Interviewer: What surface does this binder cover?

Designer: A patch of strands, loops and short helical stretches on an aldehyde-activating protein from Alphaproteobacteria. The design is a 68-residue minibinder that lays two helices against it. Structures and outcomes here are computed, not measured, with binding changes reflecting how a prediction model rates each interface.

Interviewer: The target sequence is: MGAAETSTGRCLCGAVQFELSAPPVMTLACHCTGCRRLTGSAYSVTGVYAKSAFAVTEGETVIGALHGEVRHHYCDRCKSWLFTQPPGAEVVNVRTTMLDDPPAAPPFVEIYTSRAFAWALIGAPHSYEEFPSPEAFPQLAAEFGARGD

The starting binder is: DKEEERESRMATKRLKKMLKNIRIVRKRYNESKEKGDDEELTEELKELLEVMIEEYTKLQFYVLFKFQ

Folding the sequences together gives this model.
Amino acid sequence: MGAAETSTGRCLCGAVQFELSAPPVMTLACHCTGCRRLTGSAYSVTGVYAKSAFAVTEGETVIGALHGEVRHHYCDRCKSWLFTQPPGAEVVNVRTTMLDDPPAAPPFVEIYTSRAFAWALIGAPHSYEEFPSPEAFPQLAAEFGARGD
Amino acid sequence: DKEEERESRMATKRLKKMLKNIRIVRKRYNESKEKGDDEELTEELKELLEVMIEEYTKLQFYVLFKFQ
């Protein structure tokens, strides 16, 4: 009975809307300079979701920001940065700040803290100067899922 | 910069290839399981699939975190 857990989100102007039919598999804050410039904030806030749980339900996005093959999706009208979908991935990075009812819990992982403003560190349970090693990712996801956040 | 862009292209190309191979092995596993006449092959395909998915998952999250 997963249908009762649908979440909705939208860009600032409402022209692009999307749905999430499952909880995130990971949450993170990223302090990299790219994220700071893209958001105009100290860090970005992201939920990682199964691609199969994500759908754009209204409007169309455009690809913005030059980041190699990584697909950053925006509303072309209001320029809200909504989600990121790398080619070949079965997950999508969603800006949870765009959800109508965003998660109450703070991000589980904090990355690129080496670029952080000291005053903006959030004290996530897992903190990395850049990002976790590939070997750590399955354990982080399992720990996050066990928490039920 | 140009080095990060090159790394991104190589990683996403590998990610797509790994996913394609996983789909092939998953199809073979499902077919062997439904046929039911070779339990040893079915178990070997399951074990291979599990390893392939683990490696794909590591690369997938690496790409998600590194190329924000």

Take Q60K, in the binder's second helix. Q60 rests against target A89, E90 and V91 and hydrogen-bonds to the backbone of the latter two. Does the mutation reduce affinity?

Designer: Yes, predicted affinity falls sharply, and the binder has no reliable placement. Glutamine can both donate and accept hydrogen bonds, whereas the longer lysine side chain only donates, which may suit this stretch of backbone poorly.

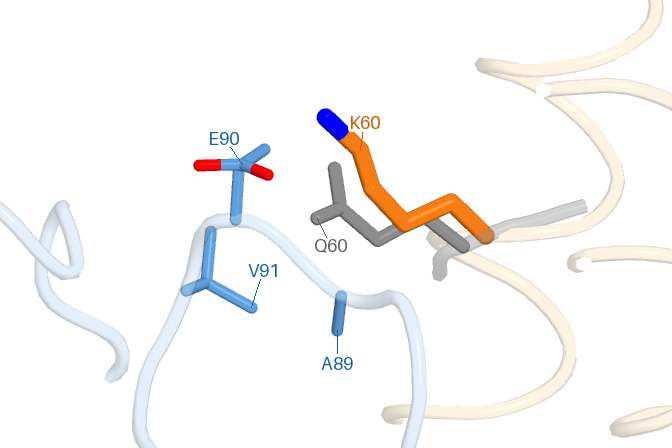
Q60K beside target A89, E90 and V91, with the old side chain gray, the new one orange and target residues blue. The close-ups each come from a single predicted structure, whose polar contacts are dashed; the text counts only contacts that most of the models share.

Interviewer: Would you expect Q60E, replacing the same backbone-binding glutamine, to destabilise the complex?

Designer: No, predicted stability stays about the same. Glutamate keeps the hydrogen bonds to target E90 and V91, though contacts with N93 and Y112 drop out elsewhere. Glutamine's length and an accepting oxygen seem to be what matter. The starting design remains the running best.

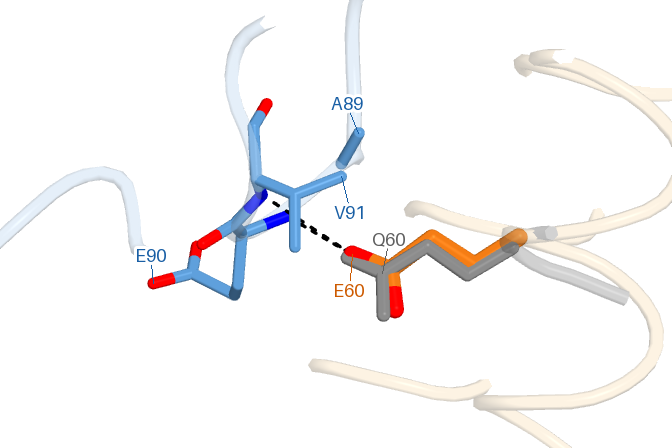
Q60E with target A89, E90 and V91.

Interviewer: In the first helix, binder E4 hydrogen-bonds to target H67. Is E4D deleterious to binding?

Designer: No, it is predicted to be neutral, and it is not kept. The shorter aspartate finds no lasting partner on the target, which suggests that this hydrogen bond contributes little.

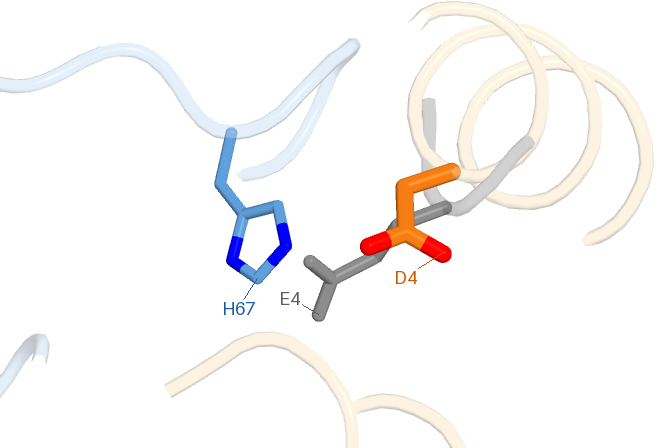
E4D beside target H67.

Interviewer: Further along that helix, L15 lies against target G88 and A89. Briefly: L15T and binding?

Designer: It severely impairs predicted binding, so leucine stays. There is no trustworthy bound arrangement to inspect. Threonine is shorter, more polar and less comfortable in a helix, so it may fail to cover these small loop residues.

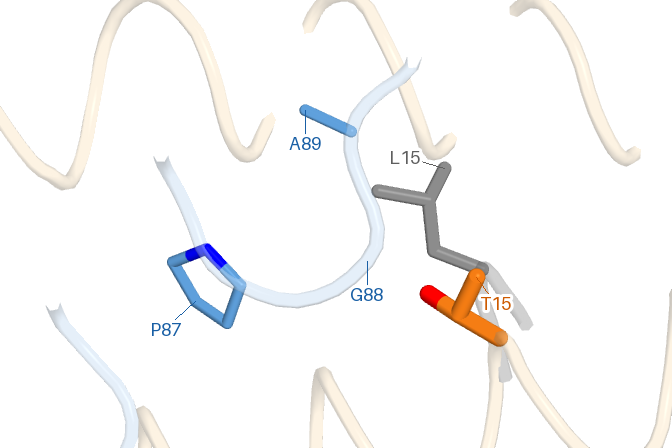
L15T near target P87, G88 and A89.

Interviewer: Binder Y56, in the second helix, touches target E90 and hydrogen-bonds to the backbone of G88 and E90. Suppose someone swaps in Y56L. Is that an upgrade?

Designer: No, a predicted downgrade, and it is dropped. Leucine makes no consistent target contact, and new contacts elsewhere with target M26, E135 and P138 do not compensate. The loop probably needs tyrosine's reach and hydroxyl.

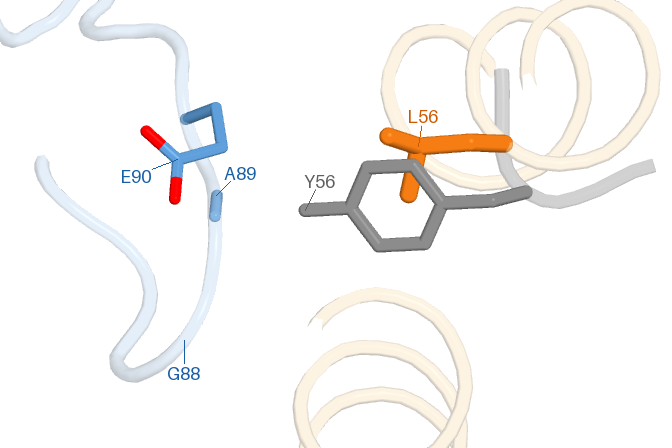
Y56L with target G88, A89 and E90.

Interviewer: Next is E5D+L15V+F67L. Binder E5 touches target G68, and L15 covers target G88 and A89. Binder F67, ending the second helix, leans on target V70 and bonds through its backbone to H67. After these mutations, does binding go down?

Designer: Yes, predicted binding goes far down, and none is retained. The complex cannot be modelled with confidence. All three side chains get smaller, which may loosen the fit, but no single mutation can be blamed.

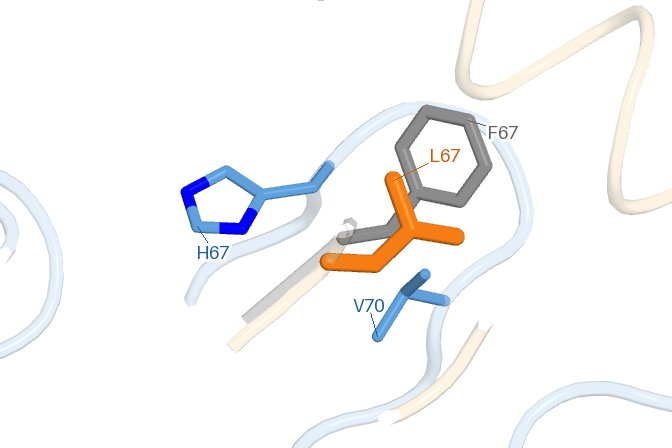
F67L, from E5D+L15V+F67L, beside target H67 and V70.

Interviewer: Does F67R alone, replacing that ring against target V70, reduce affinity?

Designer: Yes, affinity is predicted to decrease, so F67 stays. The binder's position becomes uncertain, leaving no contacts to explain the result. A charged arginine is plausibly a poor substitute for a ring beside a nonpolar valine.

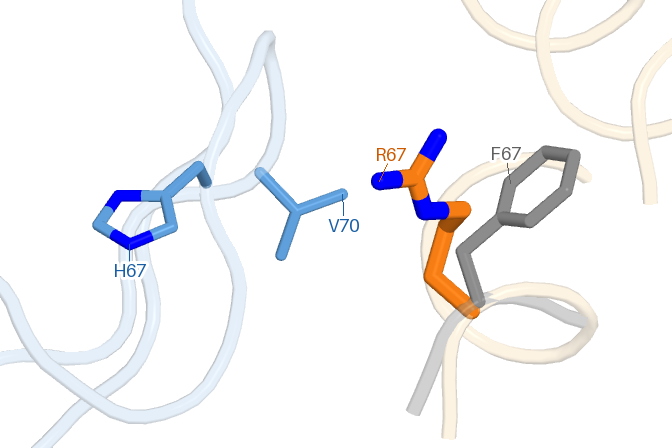
F67R beside target H67 and V70.

Interviewer: Its binder neighbour K66 lies on target F131 and makes a backbone hydrogen bond to Y112. Would you expect K66R to destabilise the complex?

Designer: No, modelled stability is essentially unchanged. Arginine still meets F131, although the Y112 bond disappears. Either long side chain can probably lay its carbon stem along the ring. The running best is still the starting design.

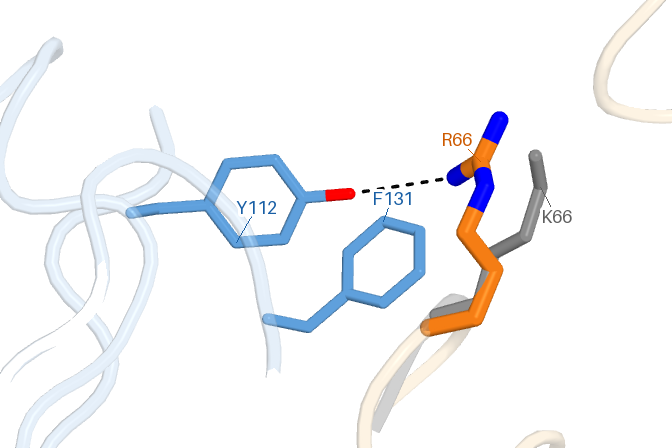
K66R with target Y112 and F131.

Interviewer: Binder L64, also in the second helix, sits among target V48, P86, V91 and N93. Is L64M deleterious?

Designer: No, it is predicted to be advantageous, and it becomes the running best. Methionine gives up V48, keeps the others, reaches target V92 and gains a backbone hydrogen bond to N93. Its flexible, unbranched chain may fit better along that strand. Contacts shift in the first helix too, where binder T12 gains target V70 and loses P87.

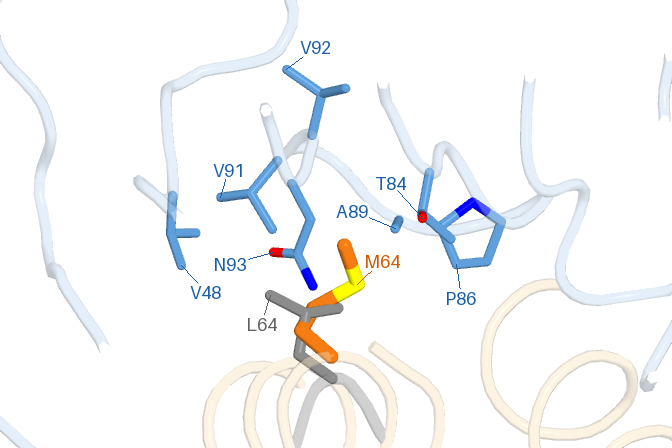
L64M among target V48, P86, V91, V92 and N93.

Interviewer: So binder T12 now rests on target V70. Briefly: T12V and binding?

Designer: It improves predicted binding and joins L64M in the running best. Valine touches target E69, V70 and P87, while the second helix picks up contacts with target F137, P138 and A141. Exchanging a hydroxyl for a methyl at nearly the same size probably suits a spot between valine and proline.

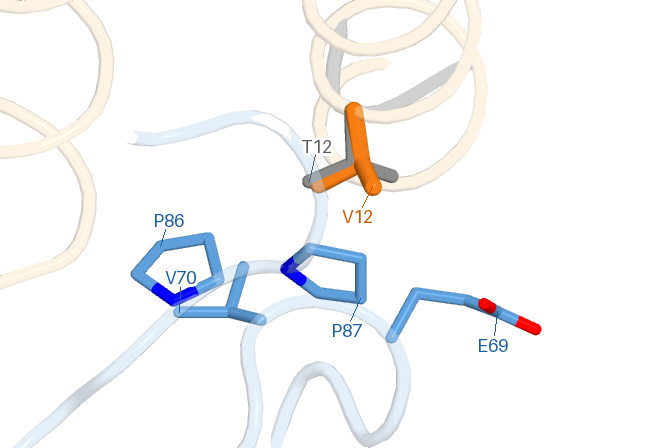
T12V with target E69, V70, P86 and P87.

Interviewer: Binder K66 still lies against target F131. Suppose K66N goes in. Would that be an upgrade?

Designer: No, the prediction is a downgrade, so lysine stays. Asparagine only grazes target Y112 and F131, and binder Y62 also loses F131. Since arginine is tolerated, the position seems to need length, positive charge or both.

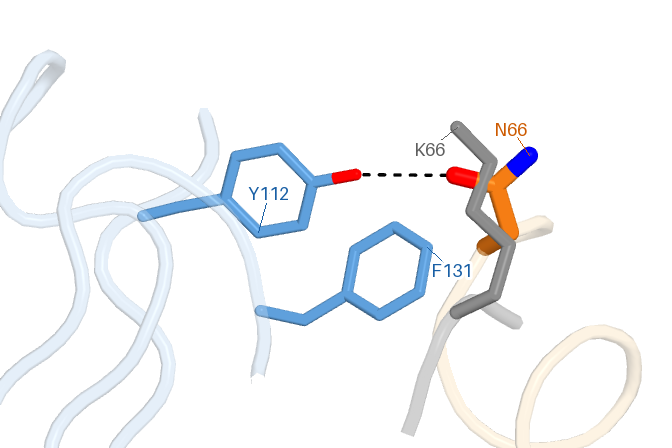
K66N beside target Y112 and F131.

Interviewer: Now S8A+R23K+E54Y. In the binder's first helix, S8 touches target H67 and R23 forms a salt bridge with target E90. In the second, E54 has no regular target partner. Does binding go down after these mutations?

Designer: No, predicted binding goes up instead, and all three enter the running best. A8 keeps the H67 contact, K23 loses the salt bridge, and Y54 settles on target P138, as does binder T57. A ring against proline could help, as could alanine's preference for helices, but this trial cannot divide the credit.

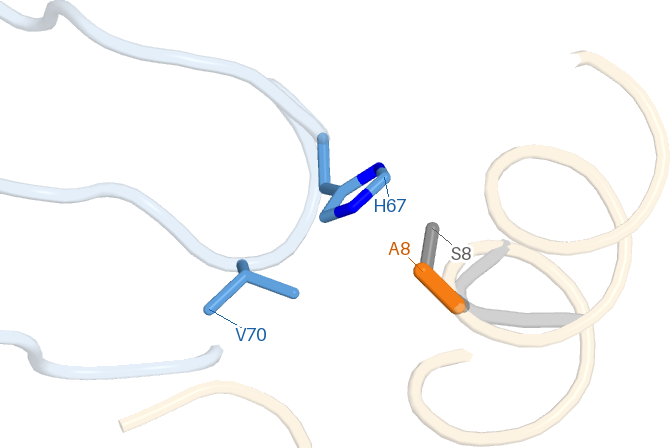
S8A, from S8A+R23K+E54Y, near target H67 and V70.

Interviewer: Binder V12 nestles against target E69, V70 and P87. Does V12W reduce affinity?

Designer: Yes, computed affinity drops steeply, and valine stays. Tryptophan touches target E69, P86 and P87 but leaves V70, and binder E5 loses its hydrogen bonds and packing with target H67. The bulky ring may push the first helix away from that loop.

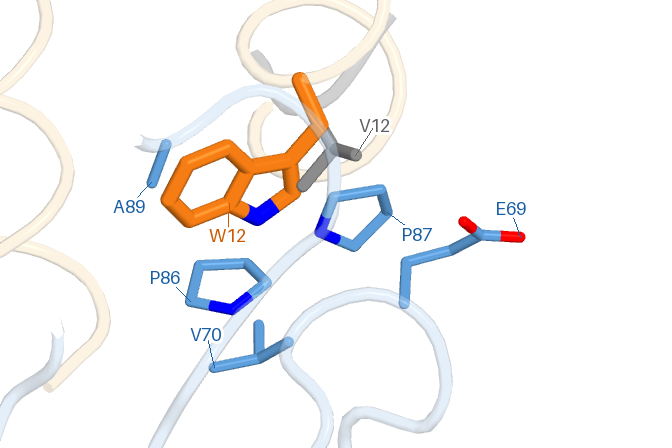
V12W among target E69, V70, P86 and P87.

Interviewer: In the second helix, binder Y62 leans on target F131. Would you expect Y62K to destabilise the complex?

Designer: Yes, the complex is predicted to be much less stable, so tyrosine is retained. Lysine touches target F137 instead. Binder T57 loses target P138, and binder F61 loses target M26 and A141. The aromatic pairing probably helps seat this whole part of the helix.

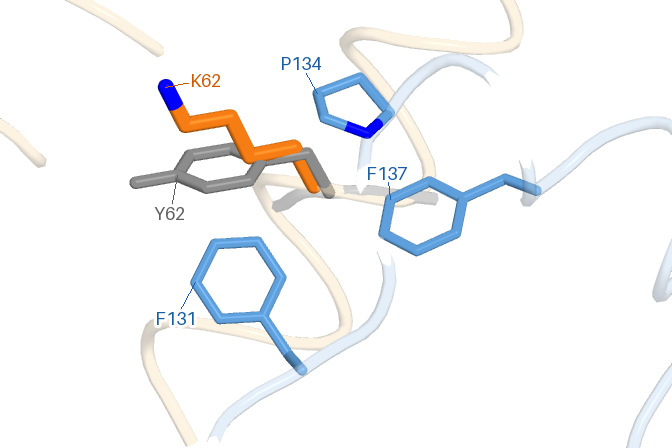
Y62K with target F131, P134 and F137.

Interviewer: Binder M64 contacts target P86, V91, V92 and N93, with a backbone hydrogen bond to N93. Is the reversal, M64L, deleterious?

Designer: Yes, it is predicted to be deleterious, and methionine stays. Leucine keeps the N93 bond but misses V92, and binder L15 loses target A89. Methionine is thus favored in both backgrounds, more likely for its packing than for that hydrogen bond.

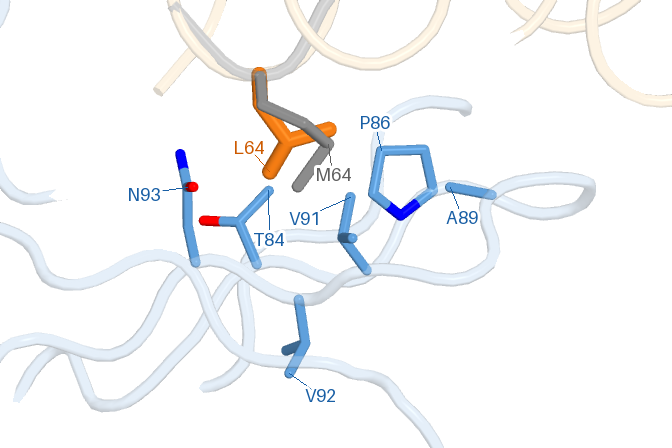
M64L among target P86, V91, V92 and N93.

Interviewer: Binder E4 now touches target H67, V12 meets target E69, V70 and P87, and binder F61, in the second helix, lies against target M26, F137 and A141. Briefly: E4S+V12W+F61I and binding?

Designer: The combination greatly impairs predicted binding and is discarded. No dependable model of the complex emerges. V12W is damaging alone and may be enough to explain this, so the separate effects of E4S and F61I remain unknown.

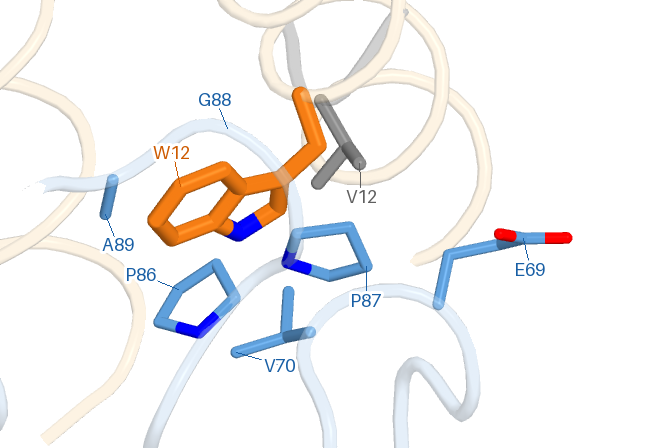
V12W, from E4S+V12W+F61I, laid onto the earlier design's pose beside target E69, V70, P86 and P87.

Interviewer: Which design is best overall?

Designer: The one carrying S8A+T12V+R23K+E54Y+L64M. It is predicted to bind far better than the start, with a confidently modelled interface.

Its sequence is: DKEEEREARMAVKRLKKMLKNIKIVRKRYNESKEKGDDEELTEELKELLEVMIYEYTKLQFYVMFKFQ

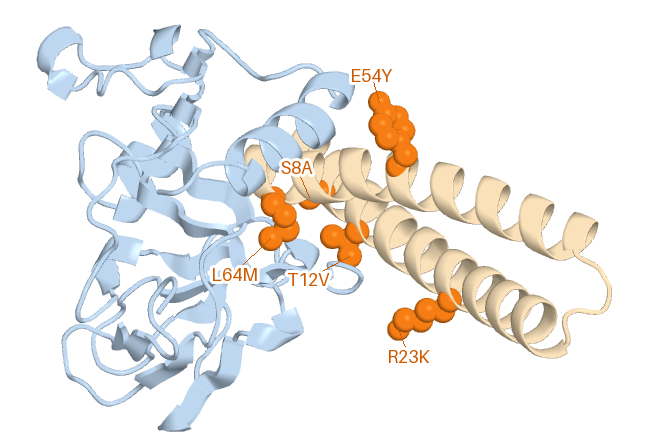
The whole final complex, with the target pale blue, the binder pale orange and side chains that differ from the start as orange spheres.

Interviewer: What does this target want from a binder?

Designer: The predictions favor hydrogen bonds to the target backbone from G88 to V91, supplied by tyrosine at binder position 56 and glutamine or glutamate at 60. Around them, they favor nonpolar binder side chains of fitting size: compact valine at 12, leucine at 15 and flexible methionine at 64. Target F131 is best met by an aromatic ring at binder 62 and a long lysine or arginine at 66, and target V70 by binder F67.

Binder F61 and F65 also cover nonpolar surface in the model, and Q68 makes a network of hydrogen bonds, though none is tested alone. S8A+R23K+E54Y is favored only as a set.

On the binder, the predictions argue against bulk at 12, threonine at 15, leucine at 56, lysine at 60 or 62, a short asparagine at 66 and arginine at 67.